The site on this bacterial parvulin-like PPIase asks a binder to handle two kinds of chemistry at once. A patch of methionine, phenylalanine and histidine side chains lies among loops and short helices bearing arginine, aspartate and serine. An antibody has to cover the greasy part while finding partners for any polar groups it takes out of water.

The target sequence: MADQVGAAHILLMYAGSARSTATRSKEEALQQIKDMKTEIDNGADFGELAQQHSDCPSGASGGDLGTFGRGQMVPEFEQAAFSMEVGATSDVVETDFGYHLIQRTA

The starting antibody Fv: VH: EVQLVQSGAEVKKPGSSVKVSCKASGGTFSSYMISWVRQAPGQGLEWMGAIIVANGTTNYAQKFQGRVTITADESTSTAYMELSSLRSEDTAVYYCAREGRGEGGLDYWGQGTLVTVSS VL: NFMLTQPHSVSESPGKTVTISCTRSSGNIIFSYVQWYQQRPGSAPTTVIYENNKRPSGVPDRFSGSIDSSSNSASLTISGLKTEDEADYYCQSHIDMSIIYIFGGGTKLTVL

The predicted pose of the binder on its target:
């Protein structure tokens, strides 16, 4: 079990999620993030999708969040990131901010 | 327009608790994220914690974990911050502030509530 | 969590330009937006810059914000200094996927 992990993510917010200016519905956000998971599973570049679509400022850097320890992220994000093998991409993860795909980078 | 009005100043003994209120007007209360920030005399701003009003999710600064409780009551459009086991170093002005949607910053602040902890 | 480090104080003459720095200790400054607050004595803070470099309505364009990823810092620049700009200034950021806010230690600006 690592004390620190590195990860990147793609975030799709929806109307009413925390800090959101997005106009897409929750249902549209869920479908769009699922479609991106399928694209990644079929070989699309995670970082390029983050740059094109992520609602997080980290999207400009391919979704890179650097390294972090436990207690720094919301529980759902932390649980996913710490449970993954390096190089894996998660299934869809929901947080108060919206829907995520997470890639473990370290 | 948007206003955050806080409860009045309080004087407390060490070991007691204080509960400060923050009544919001303007906008839809359930769309707010409300932070609590304190400022000891002559010191800087110190973030204590926040609540997402819509679902009650809270996060607290590690320093206050276990001593602070932040709540919200949608029926009265009021957020509350309760700090327990008060010490003299908890003497400060306590602010509530609303996060602006999409900004990641605090766009409206209450007037502040002075809490004085003295024996 | 990270820290945001600001100089304790800066001073400059009316009409001149001052820059206040805000250096992030770990991670990258670009991961979250940076805000700047002005606080005059006895008053609640008010926003002068949000989302790194944007001004709220009513804030004069002599206030500007910038990010420098190479030094891992944000800056508040005030040109054409006026005596009413004398105040404490705080930078603030947050970690993405967290509602945890981090404030810098504050900078006292004196206009001499």
């Amino acid at each position: 079990m690592a004390d620190q992990v590195g990860a990147a993510h793609i975030l799709l917010m929806y109307a009413g999620s925390a800090r959101s200016t997005a106009t897409r519905s929750k249902e549209e956000a869920l479908q769009q993030i699922k479609d991106m998971k399928t694209e990644i599973d079929n070989g699309a570049d995670f970082g390029e999708l983050a740059q094109q679509h992520s609602d997080c400022p980290s999207g400009a850097s391919g979704g890179d969040l650097g390294t972090f320890g436990r207690g720094q992220m919301v529980p759902e994000f932390e649980q996913a990131a710490f449970s993954m093998e390096v190089g894996a991409t998660s299934d869809v993860v929901e947080t108060d901010f919206g829907y995520h795909l997470i890639q473990r980078t370290a | 327009e948007v206003q955050l009005v806080q409860s009045g100043a309080e004087v407390k003994k060490p070991g007691s608790s204080v509960k400060v209120s923050c009544k919001a007007s303007g906008g839809t209360f359930s769309s707010y994220m409300i932070s609590w920030v304190r400022q000891a005399p002559g010191q800087g701003l110190e973030w204590m914690g926040a609540i997402i009003v819509a679902n009650g999710t809270t996060n607290y600064a590690q320093k206050f974990q276990g001593r602070v409780t932040i709540t919200a009551d949608e029926s009265t459009s009021t957020a509350y911050m309760e700090l327990s086991s008060l010490r003299s170093e908890d003497t400060a002005v306590y602010y509530c502030a609303r996060e602006g949607r999409g900004e990641g910053g605090l766009d409206y602040w209450g007037q502040g509530t002075l809490v004085t902890v003295s024996s | 969590n990270f820290m945001l480090t600001q100089p304790h104080s800066v001073s400059e003459s009316p009409g001149k330009t001052v820059t206040i720095s805000c250096t992030r200790s770990s991670g990258n400054i670009i991961f979250s937006y940076v805000q700047w607050y002005q606080q005059r004595p006895g008053s609640a803070p008010t926003t002068v810059i949000y989302e790194n470099n944007k001004r709220p309505s009513g804030v004069p364009d002599r206030f500007s914000g910038s990010i420098d990823s190479s030094s891992n810092s944000a800056s508040l620049t005030i040109s054409g200094l006026k005596t009413e700009d004398e105040a404490d200034y705080y930078c603030q950021s947050h970690i993405d996927m967290s509602i945890i806010y981090i404030f810098g230690g504050g900078t006292k600006l004196t206009v001499l």

All structures and effects on binding described here come from prediction, not laboratory measurement. Binder residues are marked heavy or light and numbered sequentially along each chain. Each mutant is built on the current lead, initially the starting Fv, and compared with it.

## Mutant 1: heavy 57 and light 96

In heavy T57->K / light D96->N, both original residues make only marginal contact: the threonine with target D96, the aspartate with target C56, S58, L65 and M73. The model suggests that the pair leaves affinity lower than before, so it is dropped. The mutant cannot be placed reliably on the target. Both substitutions make the binder more positive, but I cannot say which matters.

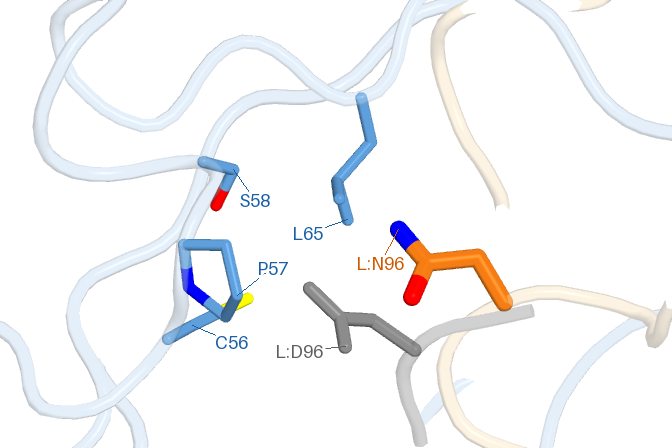
Light D96->N is shown with target C56, P57, S58 and L65, with the old side chain gray, the new one orange and target residues blue. Dashes in these pictures mark polar contacts in a single prediction; some don't hold up in repeat predictions, and the text doesn't count them.

## Mutant 2: light 97 and 99

Light M97->Y / I99->Q alters CDR-L3. The methionine nestles against target H9, M73, F77, F97 and H100, with a main-chain hydrogen bond to target V74, while the isoleucine leans on target F97. With these substitutions, predicted binding weakens, and the current lead stays. No dependable binding geometry emerges. Tyrosine may be too bulky for the patch, or glutamine too polar for its edge.

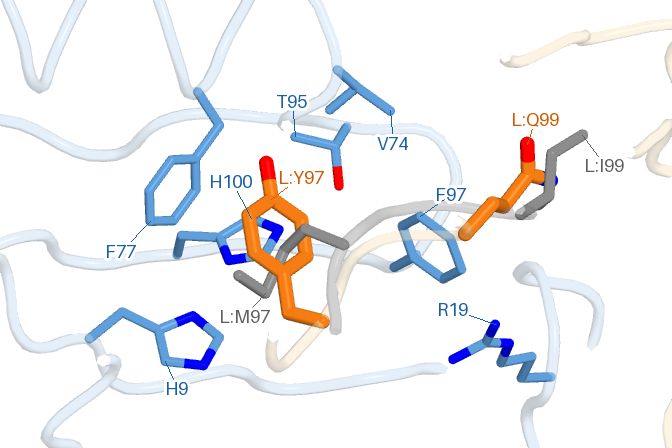
Light M97->Y / I99->Q is shown with target H9, R19, V74, F77, T95, F97 and H100.

## Mutant 3: light 94 and 97

Light H94->W / M97->Y puts the same tyrosine at the hydrophobic patch and enlarges a histidine that rests against target R19. In the prediction, this renders the binder less sticky, and neither substitution is kept. The placement is again uncertain, so crowding by the larger rings is only a guess.

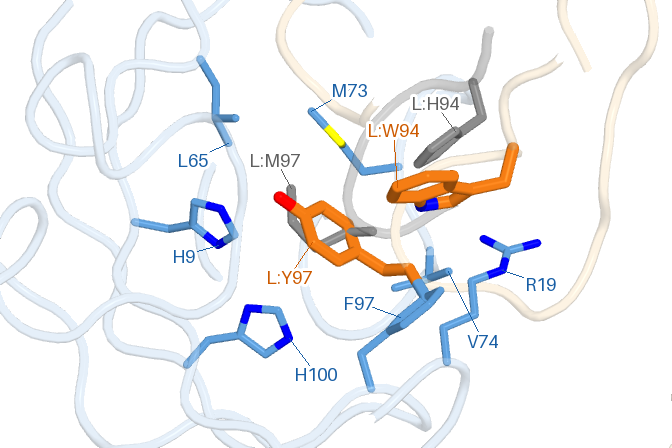
Light H94->W / M97->Y appears with target H9, R19, L65, M73, V74, F97 and H100.

## Mutant 4: heavy 101

Heavy R101->Y replaces a CDR-H3 arginine that just brushes target S20 and T21. The substitution is expected to weaken the complex and is set aside. There is no trustworthy structure for the mutant, and such faint original contacts do not explain the loss.

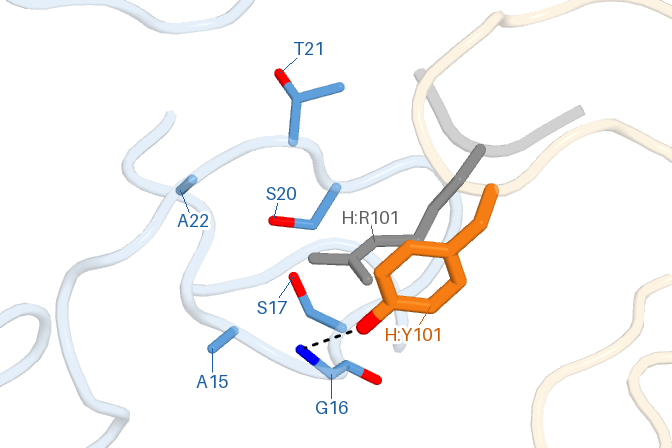
Heavy R101->Y is drawn with target A15, G16, S17, S20, T21 and A22.

## Mutant 5: heavy 102

Heavy G102->E adds an acidic side chain where glycine grazes target R19 and T21. Modeling suggests that the binder loses affinity, so glycine stays. The new contacts cannot be assigned with confidence. A nearby arginine evidently does not guarantee a useful salt bridge, and I suspect the loop needs glycine's small size or backbone freedom.

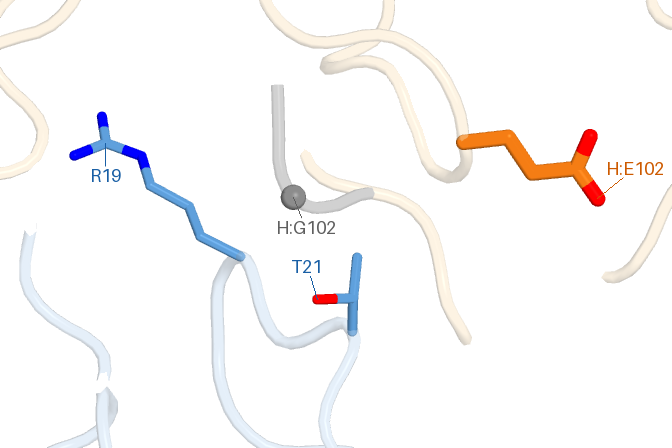
Heavy G102->E is laid onto the current lead's pose, with target R19 and T21.

## Mutant 6: heavy 55 and light 99

Heavy N55->K / light I99->Q replaces an asparagine hydrogen-bonded to target D96 and the isoleucine against target F97. Per the model, this probably impairs recognition, and the current lead stands. With no reliable complex to inspect, I cannot separate a disturbed hydrogen bond from lost hydrophobic packing.

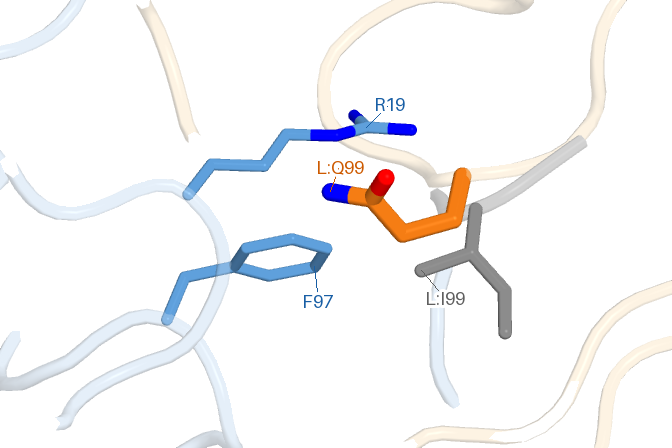
Light I99->Q is laid onto the current lead's pose, with target R19 and F97.

## Mutant 7: light 31 and 97

Light F31->Y / M97->F adds a hydroxyl to a CDR-L1 ring lying on target D64, L65 and G66, and replaces the methionine at the hydrophobic patch. The model suggests that affinity ends up lower, so the pair is discarded. Its binding geometry is unresolved. Every aromatic tried at light 97 accompanies a loss, which hints at a poor fit, though none is tested alone.

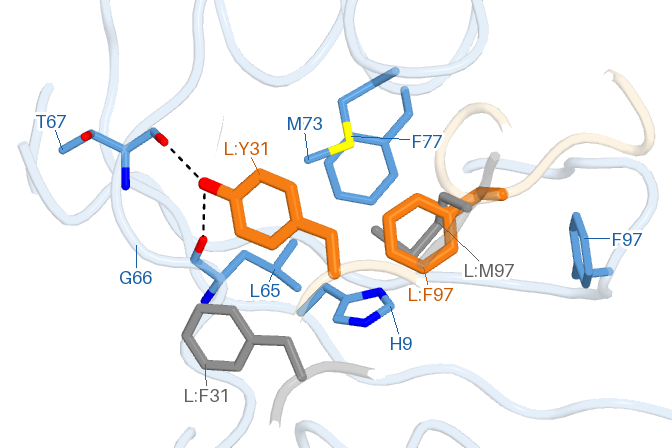
Light F31->Y / M97->F is shown with target H9, L65, G66, T67, M73, F77 and F97.

## Mutant 8: heavy 104 and light 31

Heavy G104->Y / light F31->S adds a ring where a CDR-H3 glycine hardly reaches target R19, and removes the ring lying on target D64, L65 and G66. With this pair, predicted binding improves, and the mutant becomes the current lead.

The tyrosine packs against target R19 and P57. The serine settles against target S58, forming a hydrogen bond between their backbones. Light I30 now meets target S61, although light M97 loses its packing with target M73. Plausibly the tyrosine fills empty space while serine lets CDR-L1 approach the helix, but the credit cannot be divided.

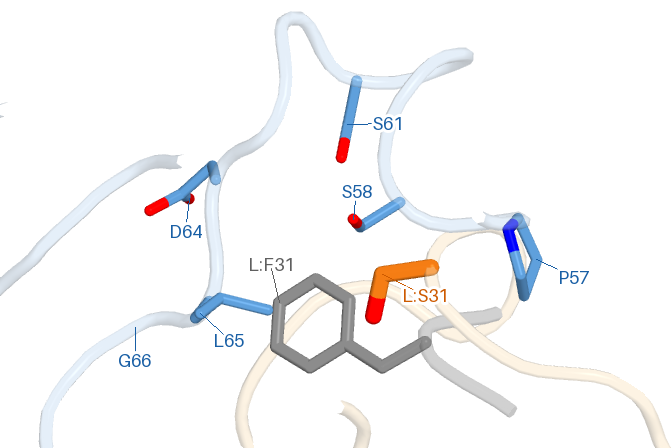
Light F31->S appears with target P57, S58, S61, D64, L65 and G66.

## Mutant 9: heavy 33 and 104

Heavy M33->D / Y104->E puts acids in place of two residues packed against target R19, the tyrosine also covering target P57. The computed result is a less sticky binder, which is not carried forward. Neither acid does more than skim the arginine, and light I30 comes away from target S61. I infer that this flank of the arginine favors packing over extra negative charge, since carboxylates are costly to desolvate unless well paired.

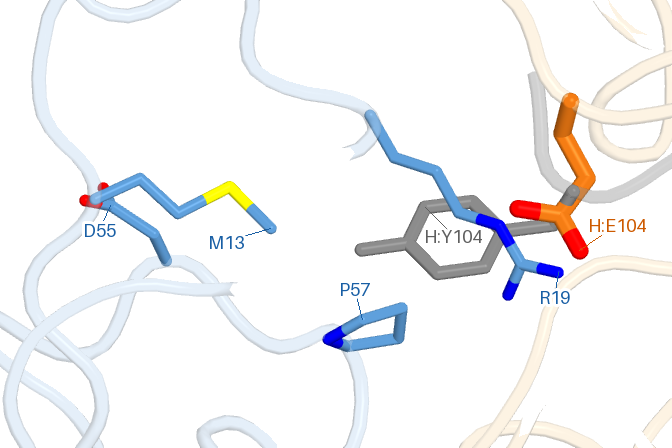
Heavy Y104->E is drawn with target M13, R19, D55 and P57.

## Mutant 10: light 97

Light M97->P replaces the methionine that now contacts target H9, F77, F97 and H100 and bonds through its backbone to target V74. This substitution is expected to strengthen the complex greatly, and it joins the current lead.

Proline keeps all those contacts and recovers target M73. Elsewhere, light S31 gains hydrogen bonds to target S61 and the backbone of target D64, while light D96 gives up packing on target L65 and forms a salt bridge with target R19. The compact ring probably fits the patch and stiffens CDR-L3 in a useful shape, which would make sense for an enzyme family that recognizes proline.

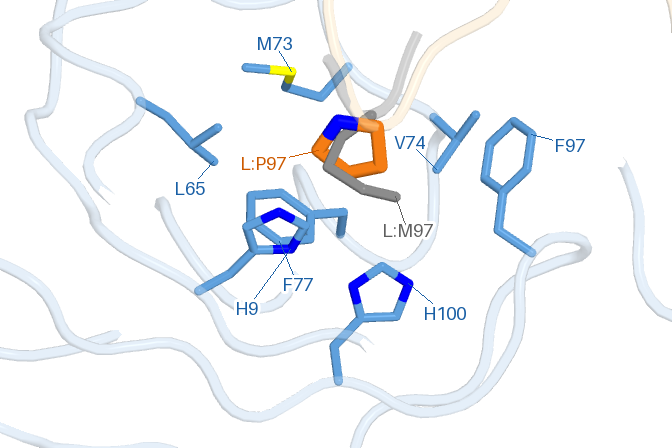
Light M97->P is shown with target H9, L65, M73, V74, F77, F97 and H100.

## Mutant 11: light 30 and 96

Light I30->G / D96->E removes the side chain resting on target S61 and lengthens the aspartate that pairs with target R19 and touches target C56. Modeling suggests a loss of affinity, so the current lead is retained.

Glutamate still contacts the cysteine but misses the salt bridge, and glycine only grazes target P57 and S58. Light N28 takes over from light S31 in bonding to target S61. Heavy Y104 loses its packing with target P57, and heavy R101 its hydrogen bond to the backbone of target S20. The acid's reach may matter as much as its charge, though glycine could also loosen CDR-L1.

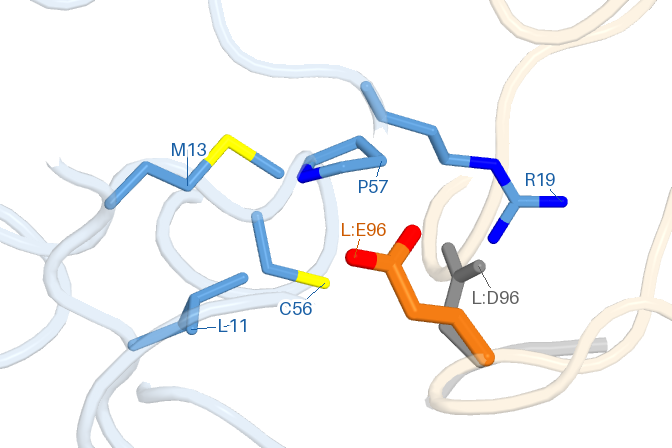
Light D96->E appears with target L11, M13, R19, C56 and P57.

## Mutant 12: heavy 102 and light 94

Heavy G102->E / light H94->M changes a glycine that now shares a backbone hydrogen bond with target R19, and a histidine at the fringe of target P57. Per the model, recognition is severely impaired, and both substitutions are rejected.

Both new side chains make only glancing contact, and the glycine's bond is gone. Heavy R101 shifts from the backbone of target S20 to those of G16 and R19, and heavy N59 bonds to the backbone of target G71. Meanwhile heavy T57 lets go of target D96, and heavy Y104 of target P57. I read this as CDR-H3 being displaced, although the methionine may contribute.

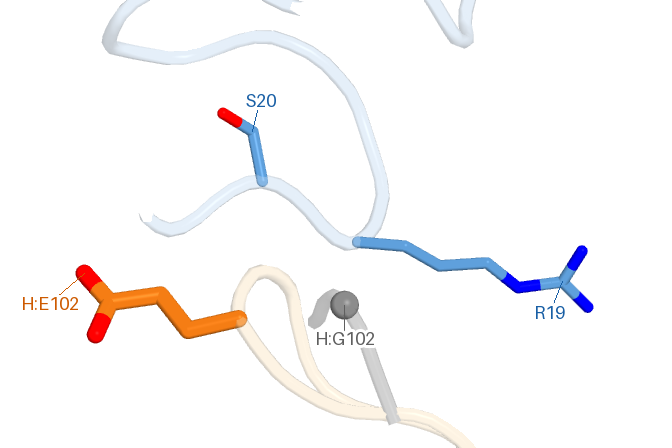
Heavy G102->E is shown with target R19 and S20, the old binder laid onto the new pose.

## Mutant 13: light 95 and 100

Light I95->N / I100->S puts polar residues in place of isoleucines packed against target M73 and Q72, respectively. The model suggests that affinity falls far below the current lead's, so the isoleucines stay.

Asparagine still meets target M73, but serine scarcely reaches target Q72. Light N28 picks up a hydrogen bond to target D64, and light S31 trades its backbone bond with target S58 for packing on target L65. Heavy R101 and Y104 again lose their holds on target S20 and P57. Changes this widespread suggest that one or both isoleucines help seat the whole Fv.

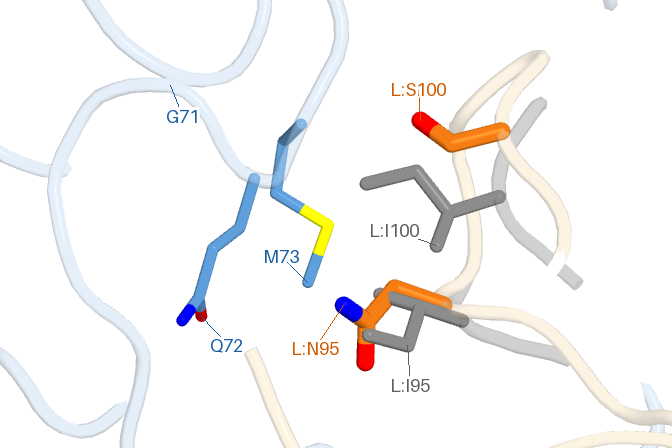
Light I95->N / I100->S is drawn with target G71, Q72 and M73.

## Mutant 14: heavy 102

Heavy G102->L places a hydrophobic side chain on the residue whose backbone bonds to target R19. With leucine, predicted binding weakens sharply, and the current lead is unchanged. Leucine packs against target T21, but the backbone bond disappears. Since an acidic and a greasy side chain each fare worse on their own, the likely requirement is glycine's size or flexibility.

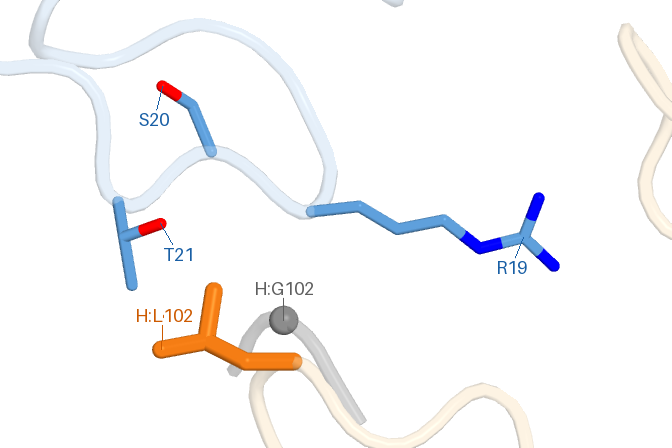
Heavy G102->L appears with target R19, S20 and T21.

## Mutant 15: heavy 33 and 55

Heavy M33->I / N55->S shortens both the CDR-H1 residue lying against target R19 and the CDR-H2 residue bonded to target D96. In the prediction, the pair renders the binder stickier, making this the current lead.

Serine preserves the hydrogen bond, isoleucine only brushes the arginine, and heavy I52 gains packing against target A18 and F97. Shorter side chains may let CDR-H2 settle closer, though neither is tested separately. Methionine's contact with the arginine thus looks dispensable, which points to the added charge or lost tyrosine in mutant 9.

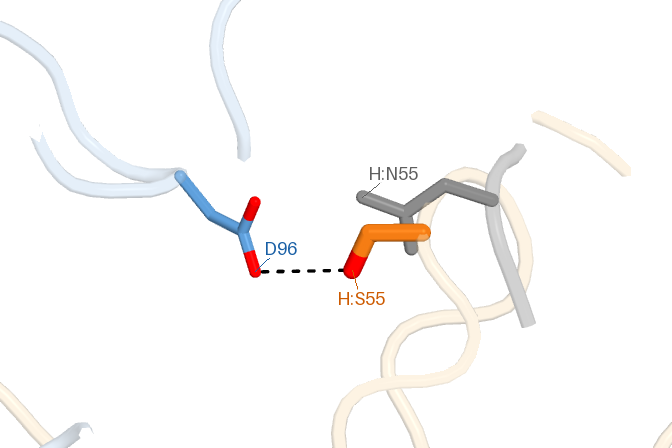
Heavy N55->S is shown with target D96.

## Mutant 16: light 32

Light S32->G trims a serine in slight contact with target P57. This is expected to leave the complex about as strong as before, and the current lead keeps its serine. Glycine makes the same slight contact. Heavy N59 gains a hydrogen bond to the backbone of target Q72 while light S31 loses its bond to that of target D64, changes that may roughly cancel.

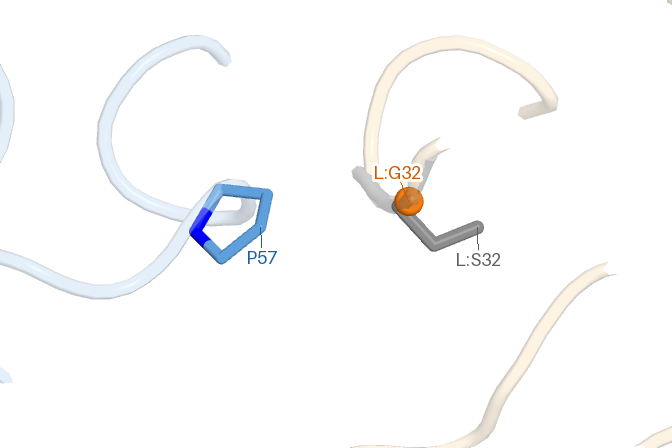
Light S32->G is drawn with target P57.

## What the target asks of a binder

The best design overall is mutant 15, which carries heavy M33->I / N55->S / G104->Y and light F31->S / M97->P. Its interface is modelled with confidence, and its predicted binding is far better than that of the starting Fv.

Its sequence: VH: EVQLVQSGAEVKKPGSSVKVSCKASGGTFSSYIISWVRQAPGQGLEWMGAIIVASGTTNYAQKFQGRVTITADESTSTAYMELSSLRSEDTAVYYCAREGRGEYGLDYWGQGTLVTVSS VL: NFMLTQPHSVSESPGKTVTISCTRSSGNIISSYVQWYQQRPGSAPTTVIYENNKRPSGVPDRFSGSIDSSSNSASLTISGLKTEDEADYYCQSHIDPSIIYIFGGGTKLTVL

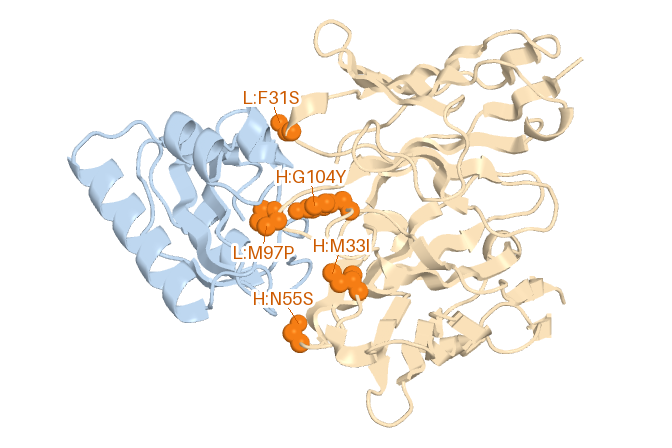
The whole final complex is shown with the target pale blue, the binder pale orange and the side chains that differ from the start as orange spheres.

The predictions favor a compact, nonpolar residue at light 97, against target H9, M73, F77, F97 and H100. Proline there is the only gain traced to a single substitution. Around it they favor isoleucines at light 95, 99 and 100, covering target M73, F97 and Q72.

Target R19 is the other focus. In the favored arrangement it forms salt bridges with heavy E99 and light D96 and packs against heavy Y104, with glycine kept at heavy 102. At the rim, small hydroxyl side chains serve well: light S31 bonds to target S58, S61 and D64, and heavy S55 and T57 to target D96.

The clearest things to avoid are a side chain at heavy 102 and tyrosine in place of heavy R101. On the weaker evidence of paired substitutions, the predictions also disfavor aromatics at light 97, polar replacements for the CDR-L3 isoleucines, a longer acid at light 96, and extra acids at heavy 33 and 104.